Mutating an antibody Fv against ribosomal protein uL24

The target is large ribosomal subunit protein uL24 from the PVC group: MKMHVKRGDTVLVLSGADAGKTGKVLQVFPSQARAIVEGIRQVTRHLRKSQDYPKGAIIKKEAPLHVSKLKRQASAAKSVPPRPEKKAK

The starting Fv, numbered sequentially along each chain, is: VH: QVHLQQSGAELLRPGTSVKMSCKASGYTFTEYTMGWTKQRPGHGLEWIGDIDPEDGQINYNEKFKGKATLTADKSSSTAYMQFSSLTSEDSAIYYCARGRLPTGSYHGMAYWGQGTSVTVSS VL: DIILTQDELSNPVTSGESVSISCRSSKSVQDIYGLNELNWFLQRPGQSPQLLIYLASFRQSGVSDRFSGSGSGTDFTLEISRVKAEDVGVYYCQQSRSFPLTFGGGTKLEIK

Here is the predicted structure of the unmutated complex.
């Protein structure tokens, strides 16, 4: 069994700095067994000057984490996209 | 309950300045970036910039750099925007807005103040 | 700057019908992880903007499931099923992939 979570699922983080937090799965990477969870593993990125950030930037974005650290939770009321995907409490 | 309460309408003469406020409640003010948006009558929305209240880091739309000054007061949970050298083109409704997620995430501005109407007349 | 183009709706919409609102971006709004940093807002007459959809397809909490977003890269659509009187207003798309953050010009929804 490889992937027990999919885009739109609400998941609980089981271990690490964000243990006990919940969030919505924004993206999955099945070949790496990793996922991006909204609000989880936010990493500060120091972006150098580019066309997208003409003066550079310091931003936070969610970094992928291994799905073994995630437990799928039952969905709350339907607030997910029309496709069966999934949120936080 | 997240709530953003903006200061009242302003009627101002050209060449003066204005400082408007956005008082936040219902969440930890320093954890979320506060953004500012301009809306002129009959026009769309324009992003002015945002401020991280924790460390004072600001991102400006270059169009407004030198025109707008963003500040934040942690003790009163209030963000401020000051406009200088007002012209009739600064007549607009100005909104503060907070994002969905803690600082640095640009996944949409979910919580908006009621807007501050600024009118610059000769 | 990323320019977002929204088409006008040609006619007022009949209550109960479905409507699609388009947004086209001058440059891809997809990030390195494949997330489309494109949001949808409704501004009802006399009100502040309300977030409807974030990351192209995720519905904000409290938003009716009659609203759905789709698209990727440069072409995006907001669909509104069973249009109601409360849906009247101006719909804006907004990108957060690149500074400055920019909004589309808006699409006005009217009901006949």

All structures and effects on binding described here are computed, not measured.

With heavy L101K + light L55F + light R97N, predicted binding comes out far weaker than for the starting design, the first parent. In the parent, heavy L101 rests on target E38 and G39, light L55 lies against target L26, and light R97 forms a salt bridge with target D52 and a backbone hydrogen bond to Y53. Asparagine cannot keep that charge pair, but the variant has no reliable pose to show which mutation matters.

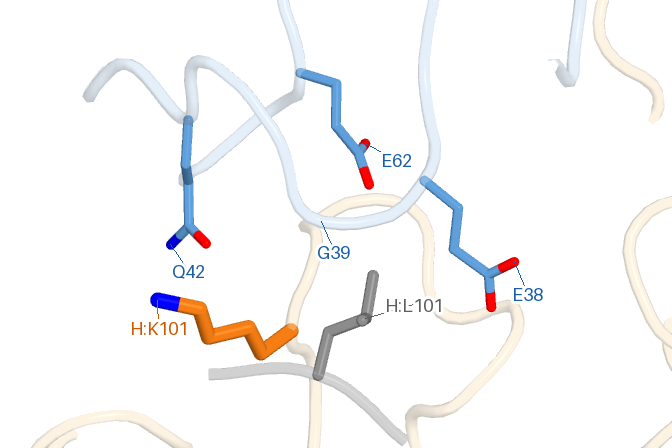
Heavy L101K beside target E38, G39, Q42 and E62, with the old side chain gray, the new one orange and target residues blue. The close-ups each come from a single predicted structure, whose polar contacts are dashed; the discussion ignores those that don't recur across predictions.

If the parent is mutated by heavy Q57V + light L35S, it is expected to bind much less strongly. Heavy Q57 in CDR-H2 only grazes target I58, whereas light L35 in CDR-L1 packs against target L26. The variant cannot be placed with confidence, perhaps because a small, polar serine leaves that leucine poorly covered.

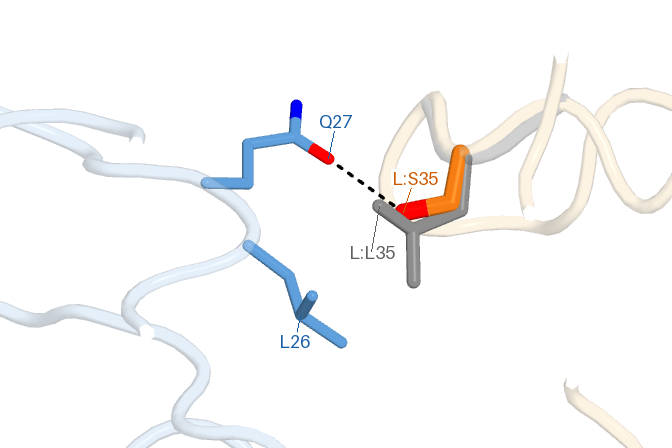
Light L35S near target L26 and Q27.

Heavy P102A + light Y33E + light F58D is predicted to be highly unfavorable for binding. Heavy P102 just brushes target Q42, but light Y33 nestles against target F29, I36 and P64, with hydrogen bonds to Q27 and R45, and light F58 lies on target R7, K24 and L26. No convincing complex emerges, suggesting that acids substitute poorly for these rings even near basic residues.

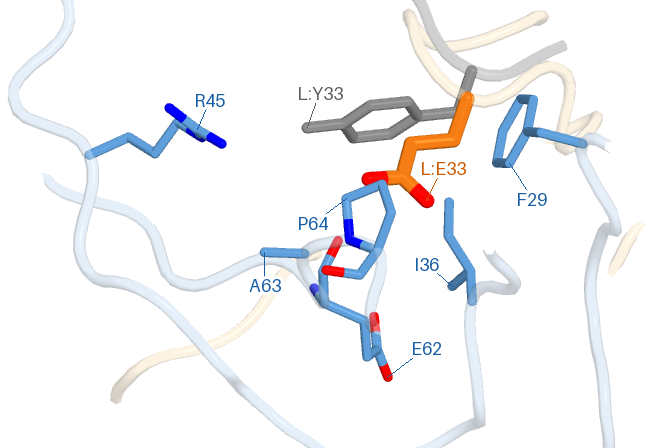
Light Y33E, overlaid on the parent's pose, among target F29, I36, R45 and P64.

Applied to the parent, heavy T103G + G104N favors modelled binding. Position 103 in CDR-H3 skims target K60 before and after. At 104, the glycine's backbone hydrogen bond with target K60 gives way to an asparagine hydrogen bond with target E62. The amide may suit this polar surface while the new glycine lets the loop adjust. Both mutations enter the new parent.

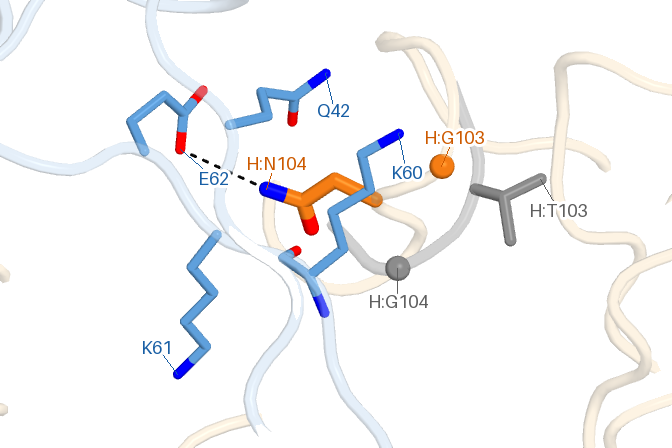
Heavy T103G + G104N beside target Q42, K60, K61 and E62.

With light L35Y + L55V + F58I, computed binding falls far below the parent's. All three original side chains gather on target L26, and light F58 also reaches target R7 and K24. The replacements remain largely hydrophobic yet yield no dependable pose, so shape probably matters here as well.

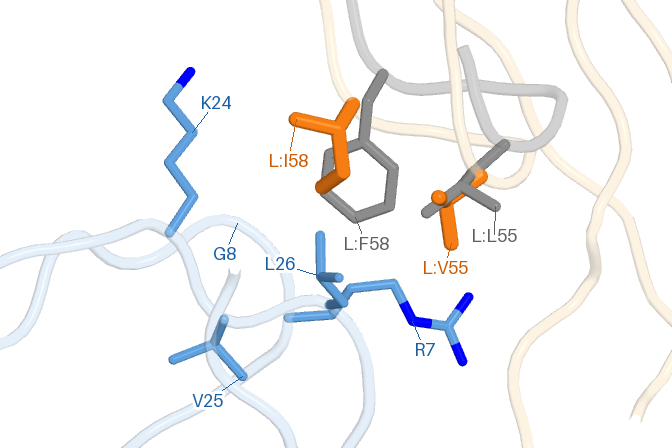
Light L55V + F58I facing target R7, K24 and L26.

A parent carrying heavy H107Y + light R97N is predicted to bind much more weakly. Heavy H107 hydrogen-bonds to target E62, and the longer tyrosine would put its donor elsewhere. Light R97 in CDR-L3 again gives up the charge that pairs with target D52. Either change could explain why the model finds no settled arrangement.

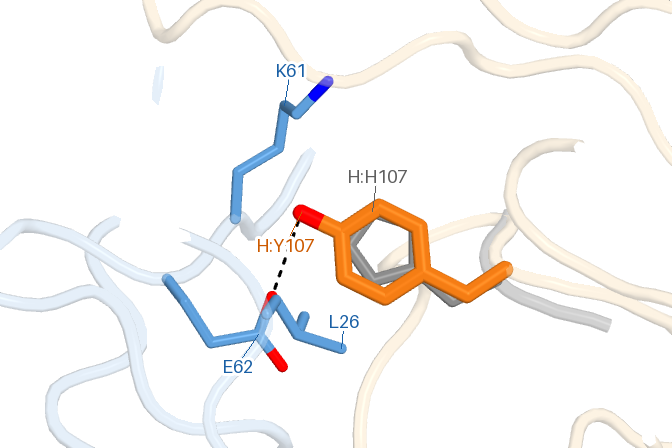
Heavy H107Y near target K61 and E62.

Light Y33K + F58Y is strongly unfavorable for predicted binding. Lysine removes the ring that sits on target F29, I36 and P64 and brings positive charge near target R45. Tyrosine merely adds a hydroxyl to the ring on target R7, K24 and L26. The lysine looks more disruptive, though the uncertain pose cannot confirm this.

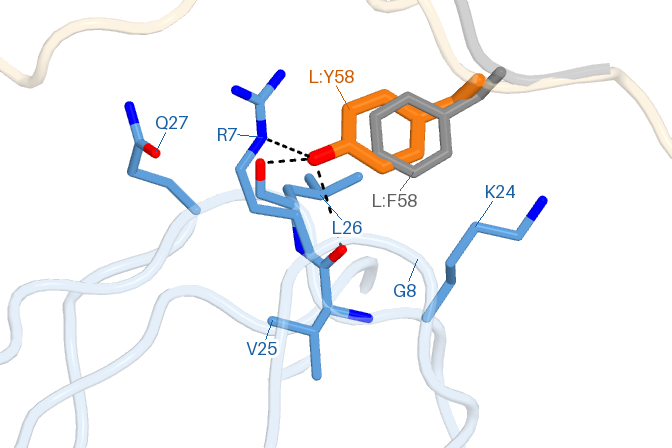
Light F58Y beside target R7, K24 and L26.

Introduced into the parent, light S57R + R97M sharply disfavors modelled binding. Light S57 in CDR-L2 hydrogen-bonds to target R7, where another arginine would meet a like charge. Methionine at light 97 is long but cannot form the salt bridge with target D52. No trustworthy pose remains, plausibly for electrostatic reasons.

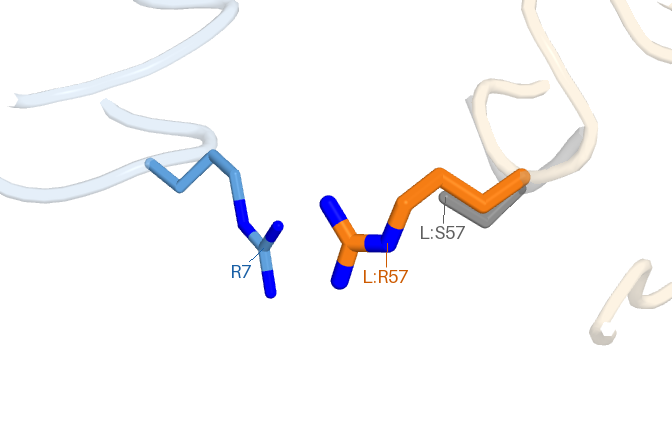
Light S57R next to target R7.

With heavy L101T + G103T, predicted binding comes out about equal to the parent's. T101 packs against target E38 as the leucine does. The restored T103 leans on target Q42 and K60 and makes a backbone hydrogen bond to Q42, while light Y54 loses its hydrogen bond to target E38. Gains and losses may cancel, and the parent is kept.

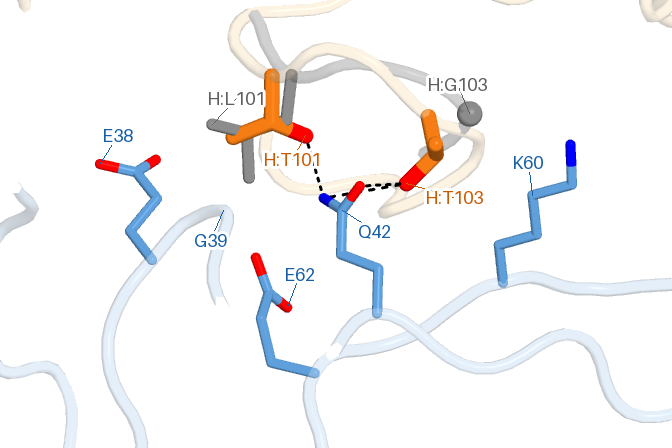
Heavy L101T + G103T near target E38, Q42 and K60.

If the parent receives light E37D + Y54E + F99Y, it is expected to bind far less strongly. Light E37 pairs with target K61, which a shorter aspartate may not reach. Framework Y54 packs against and hydrogen-bonds to target E38, which glutamate would likely repel. Light F99 rests on target Y53 and A57, its backbone bonded to D52, and gains only a hydroxyl. The variant's placement is too uncertain to separate these effects.

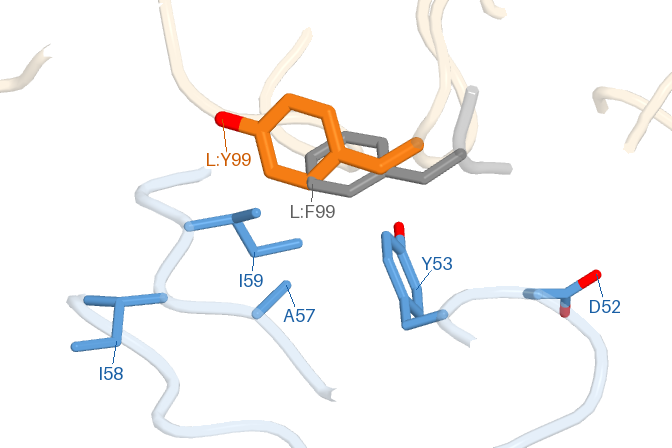
Light F99Y, overlaid on the parent's pose, beside target D52, Y53 and A57.

Light L35H + E37W + R97F is computed to be very unfavorable for binding. A polar ring replaces the leucine on target L26, and uncharged rings replace the salt-bridge partners of target K61 and D52. The model gives no credible complex, consistent with aromatic bulk being a poor exchange for complementary charge.

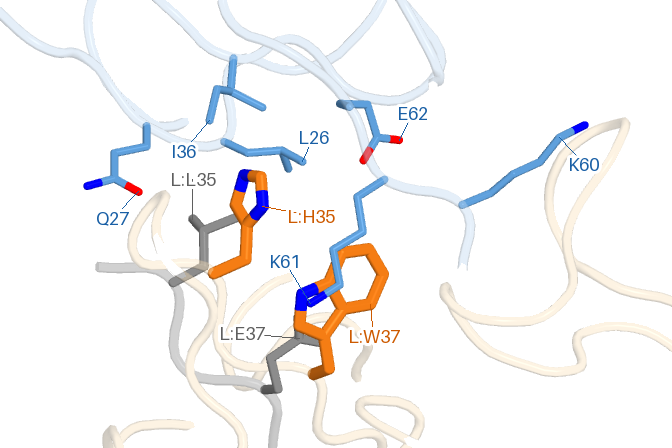
Light L35H + E37W near target L26, I36 and K61.

Applied to the parent, heavy M34I + R100K + L101V favors predicted binding. Position 34 in CDR-H1 makes no lasting target contact with either side chain. In CDR-H3, K100 preserves the salt bridge with target E38, and V101 still packs against that glutamate. Light Y33 regains the starting design's hydrogen bond to target R45. The largely unchanged contacts do little to explain the gain, which may reflect a subtle reseating of the loops. All three mutations are carried forward.

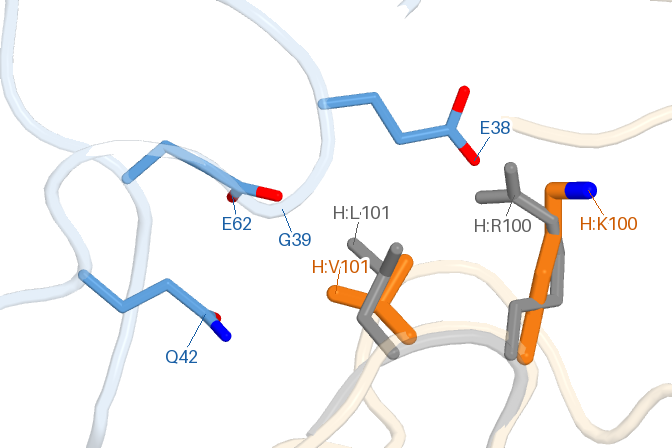
Heavy R100K + L101V beside target E38 and G39.

With light G34L + F58H, modelled binding comes out weaker than for this new parent. Light 34 only grazes target Q27 with either residue. H58 stays on target K24 and L26 but no longer covers R7. Elsewhere, light Y33 loses its hydrogen bond to target R45, and heavy N104 picks one up with target E62. The smaller ring may cover too little, although losing a flexible glycine could also contribute.

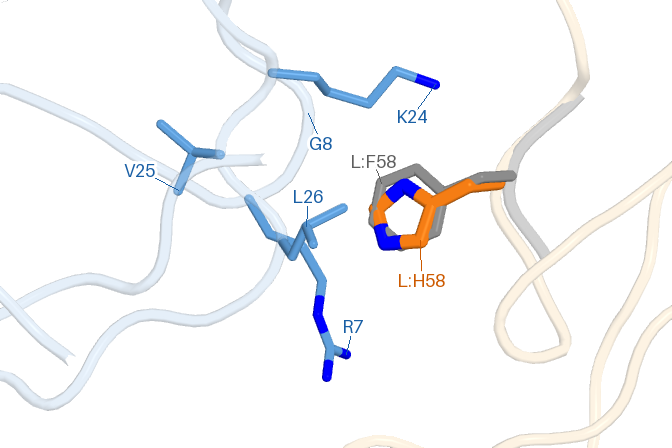
Light F58H facing target R7, K24 and L26.

If light Y33A + L55Y + S57V is introduced, the Fv is predicted to bind less strongly than the parent. A33 keeps the backbone hydrogen bond to target Q27 but loses target F29, I36, P64 and R45. Y55 still packs against target L26, while V57 cannot hydrogen-bond to target R7. Light L35 shifts from target I36 to Q27. New contacts, from light D31 to target K61 and heavy V101 to target G39, apparently do not compensate.

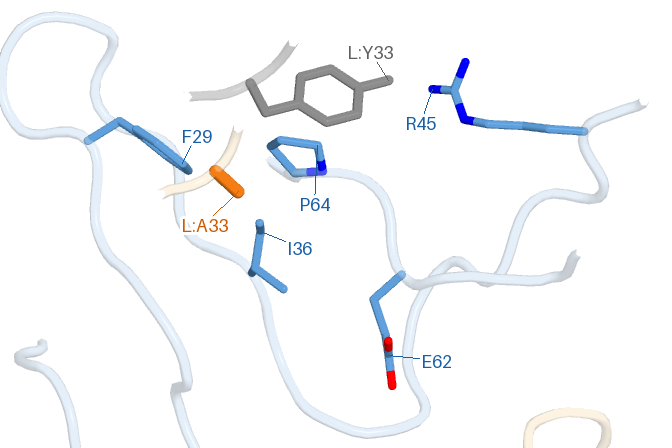
Light Y33A among target F29, I36, R45 and P64.

Heavy Y106F + light R97Y + light S98D is markedly unfavorable for computed binding. Heavy 106, which lies on target I59 and K61, sheds only a hydroxyl. Light R97 and S98 both contact target D52, so their replacements remove a positive partner and add a negative neighbor. Repulsion is a reasonable inference, though no firm pose is available to check it.

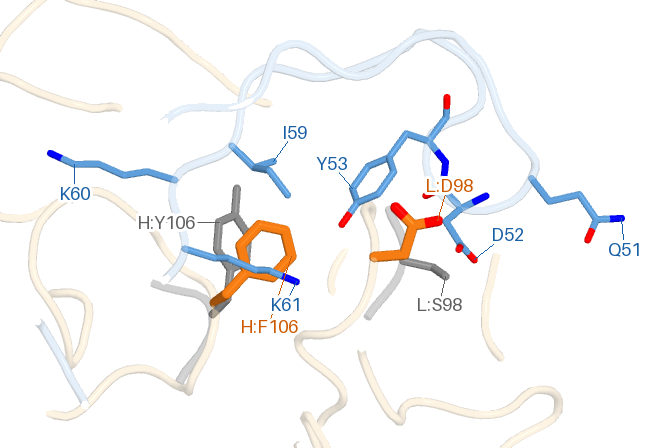
Heavy Y106F + light S98D, overlaid on the parent's pose, near target D52, I59 and K61.

Made in the parent, heavy G103N + light F99K disfavors predicted binding. N103 packs against target K60, which glycine hardly touches. K99, however, only brushes target D52 and Y53, giving up the phenylalanine's packing on Y53 and A57 and its backbone bond with D52. Light D31 gains a salt bridge with target K61, but heavy K65 approaches the like-charged target K55. Loss of the ring is the likeliest cost.

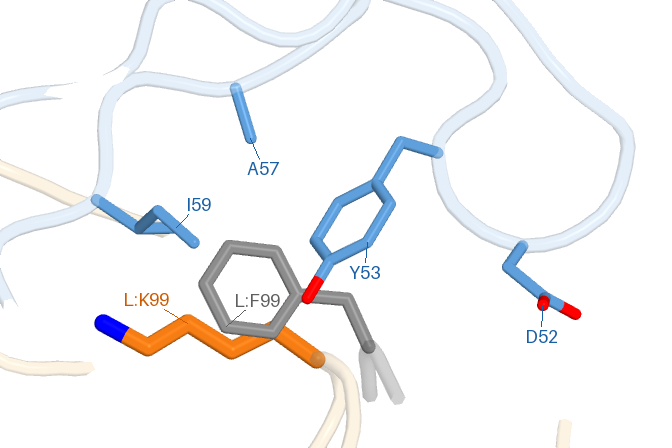
Light F99K beside target D52, Y53 and A57.

With light Y54K + F58Q, predicted binding comes out far weaker than for the parent. Lysine could in principle pair with target E38, but it lacks the tyrosine's flat packing surface, and glutamine removes the ring over target R7, K24 and L26. The variant has no well-defined pose, possibly because both rings help seat the light chain.

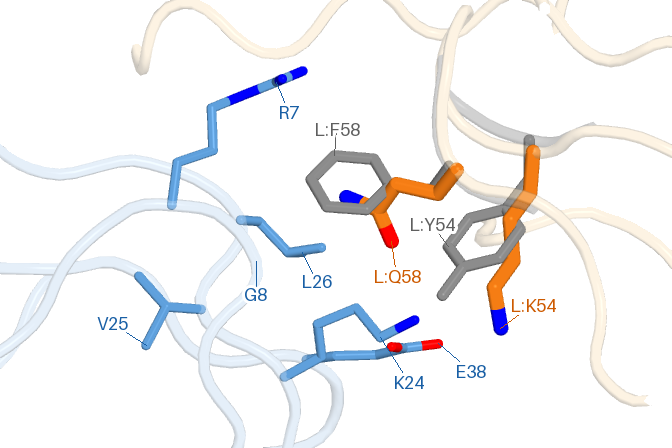
Light Y54K + F58Q, overlaid on the parent's pose, near target R7, K24, L26 and E38.

The best design combines the fourth and twelfth steps, heavy M34I + R100K + L101V + T103G + G104N, with an unchanged light chain. It is predicted to bind far more strongly than the start, with moderate confidence in the interface. Its sequence is: VH: QVHLQQSGAELLRPGTSVKMSCKASGYTFTEYTIGWTKQRPGHGLEWIGDIDPEDGQINYNEKFKGKATLTADKSSSTAYMQFSSLTSEDSAIYYCARGKVPGNSYHGMAYWGQGTSVTVSS VL: DIILTQDELSNPVTSGESVSISCRSSKSVQDIYGLNELNWFLQRPGQSPQLLIYLASFRQSGVSDRFSGSGSGTDFTLEISRVKAEDVGVYYCQQSRSFPLTFGGGTKLEIK

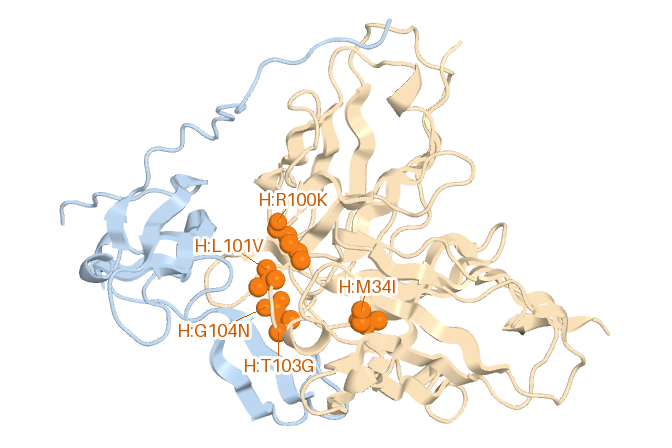
The final complex, with the target pale blue, the Fv pale orange and side chains that differ from the start as orange spheres.

Because mutations are always made together, the preferences at single positions remain inferences. On the light chain, the predictions favor tyrosine at 33 against target F29, I36 and P64, leucines at 35 and 55 around target L26, and phenylalanines at 58, over target R7, K24 and L26, and at 99, on target Y53 and A57. They favor keeping light Y54 on target E38, a small hydrogen-bonding residue at light 57 for target R7, and the charge pairs of light E37 with target K61 and light K27 and R97 with target D52.

On the heavy chain, the predictions favor a positive residue at 100 and a compact, uncharged one at 101 for target E38, a ring at 106 on target I59 and K61, and histidine at 107 for target E62. They also favor G103 beside N104, which in the final model hydrogen-bonds to target Q42 and the K60 backbone. They argue against trading the light chain's rings for small or charged residues, placing like charges near target R7, E38 or D52, and replacing light R97, since every step that does so brings a large predicted loss.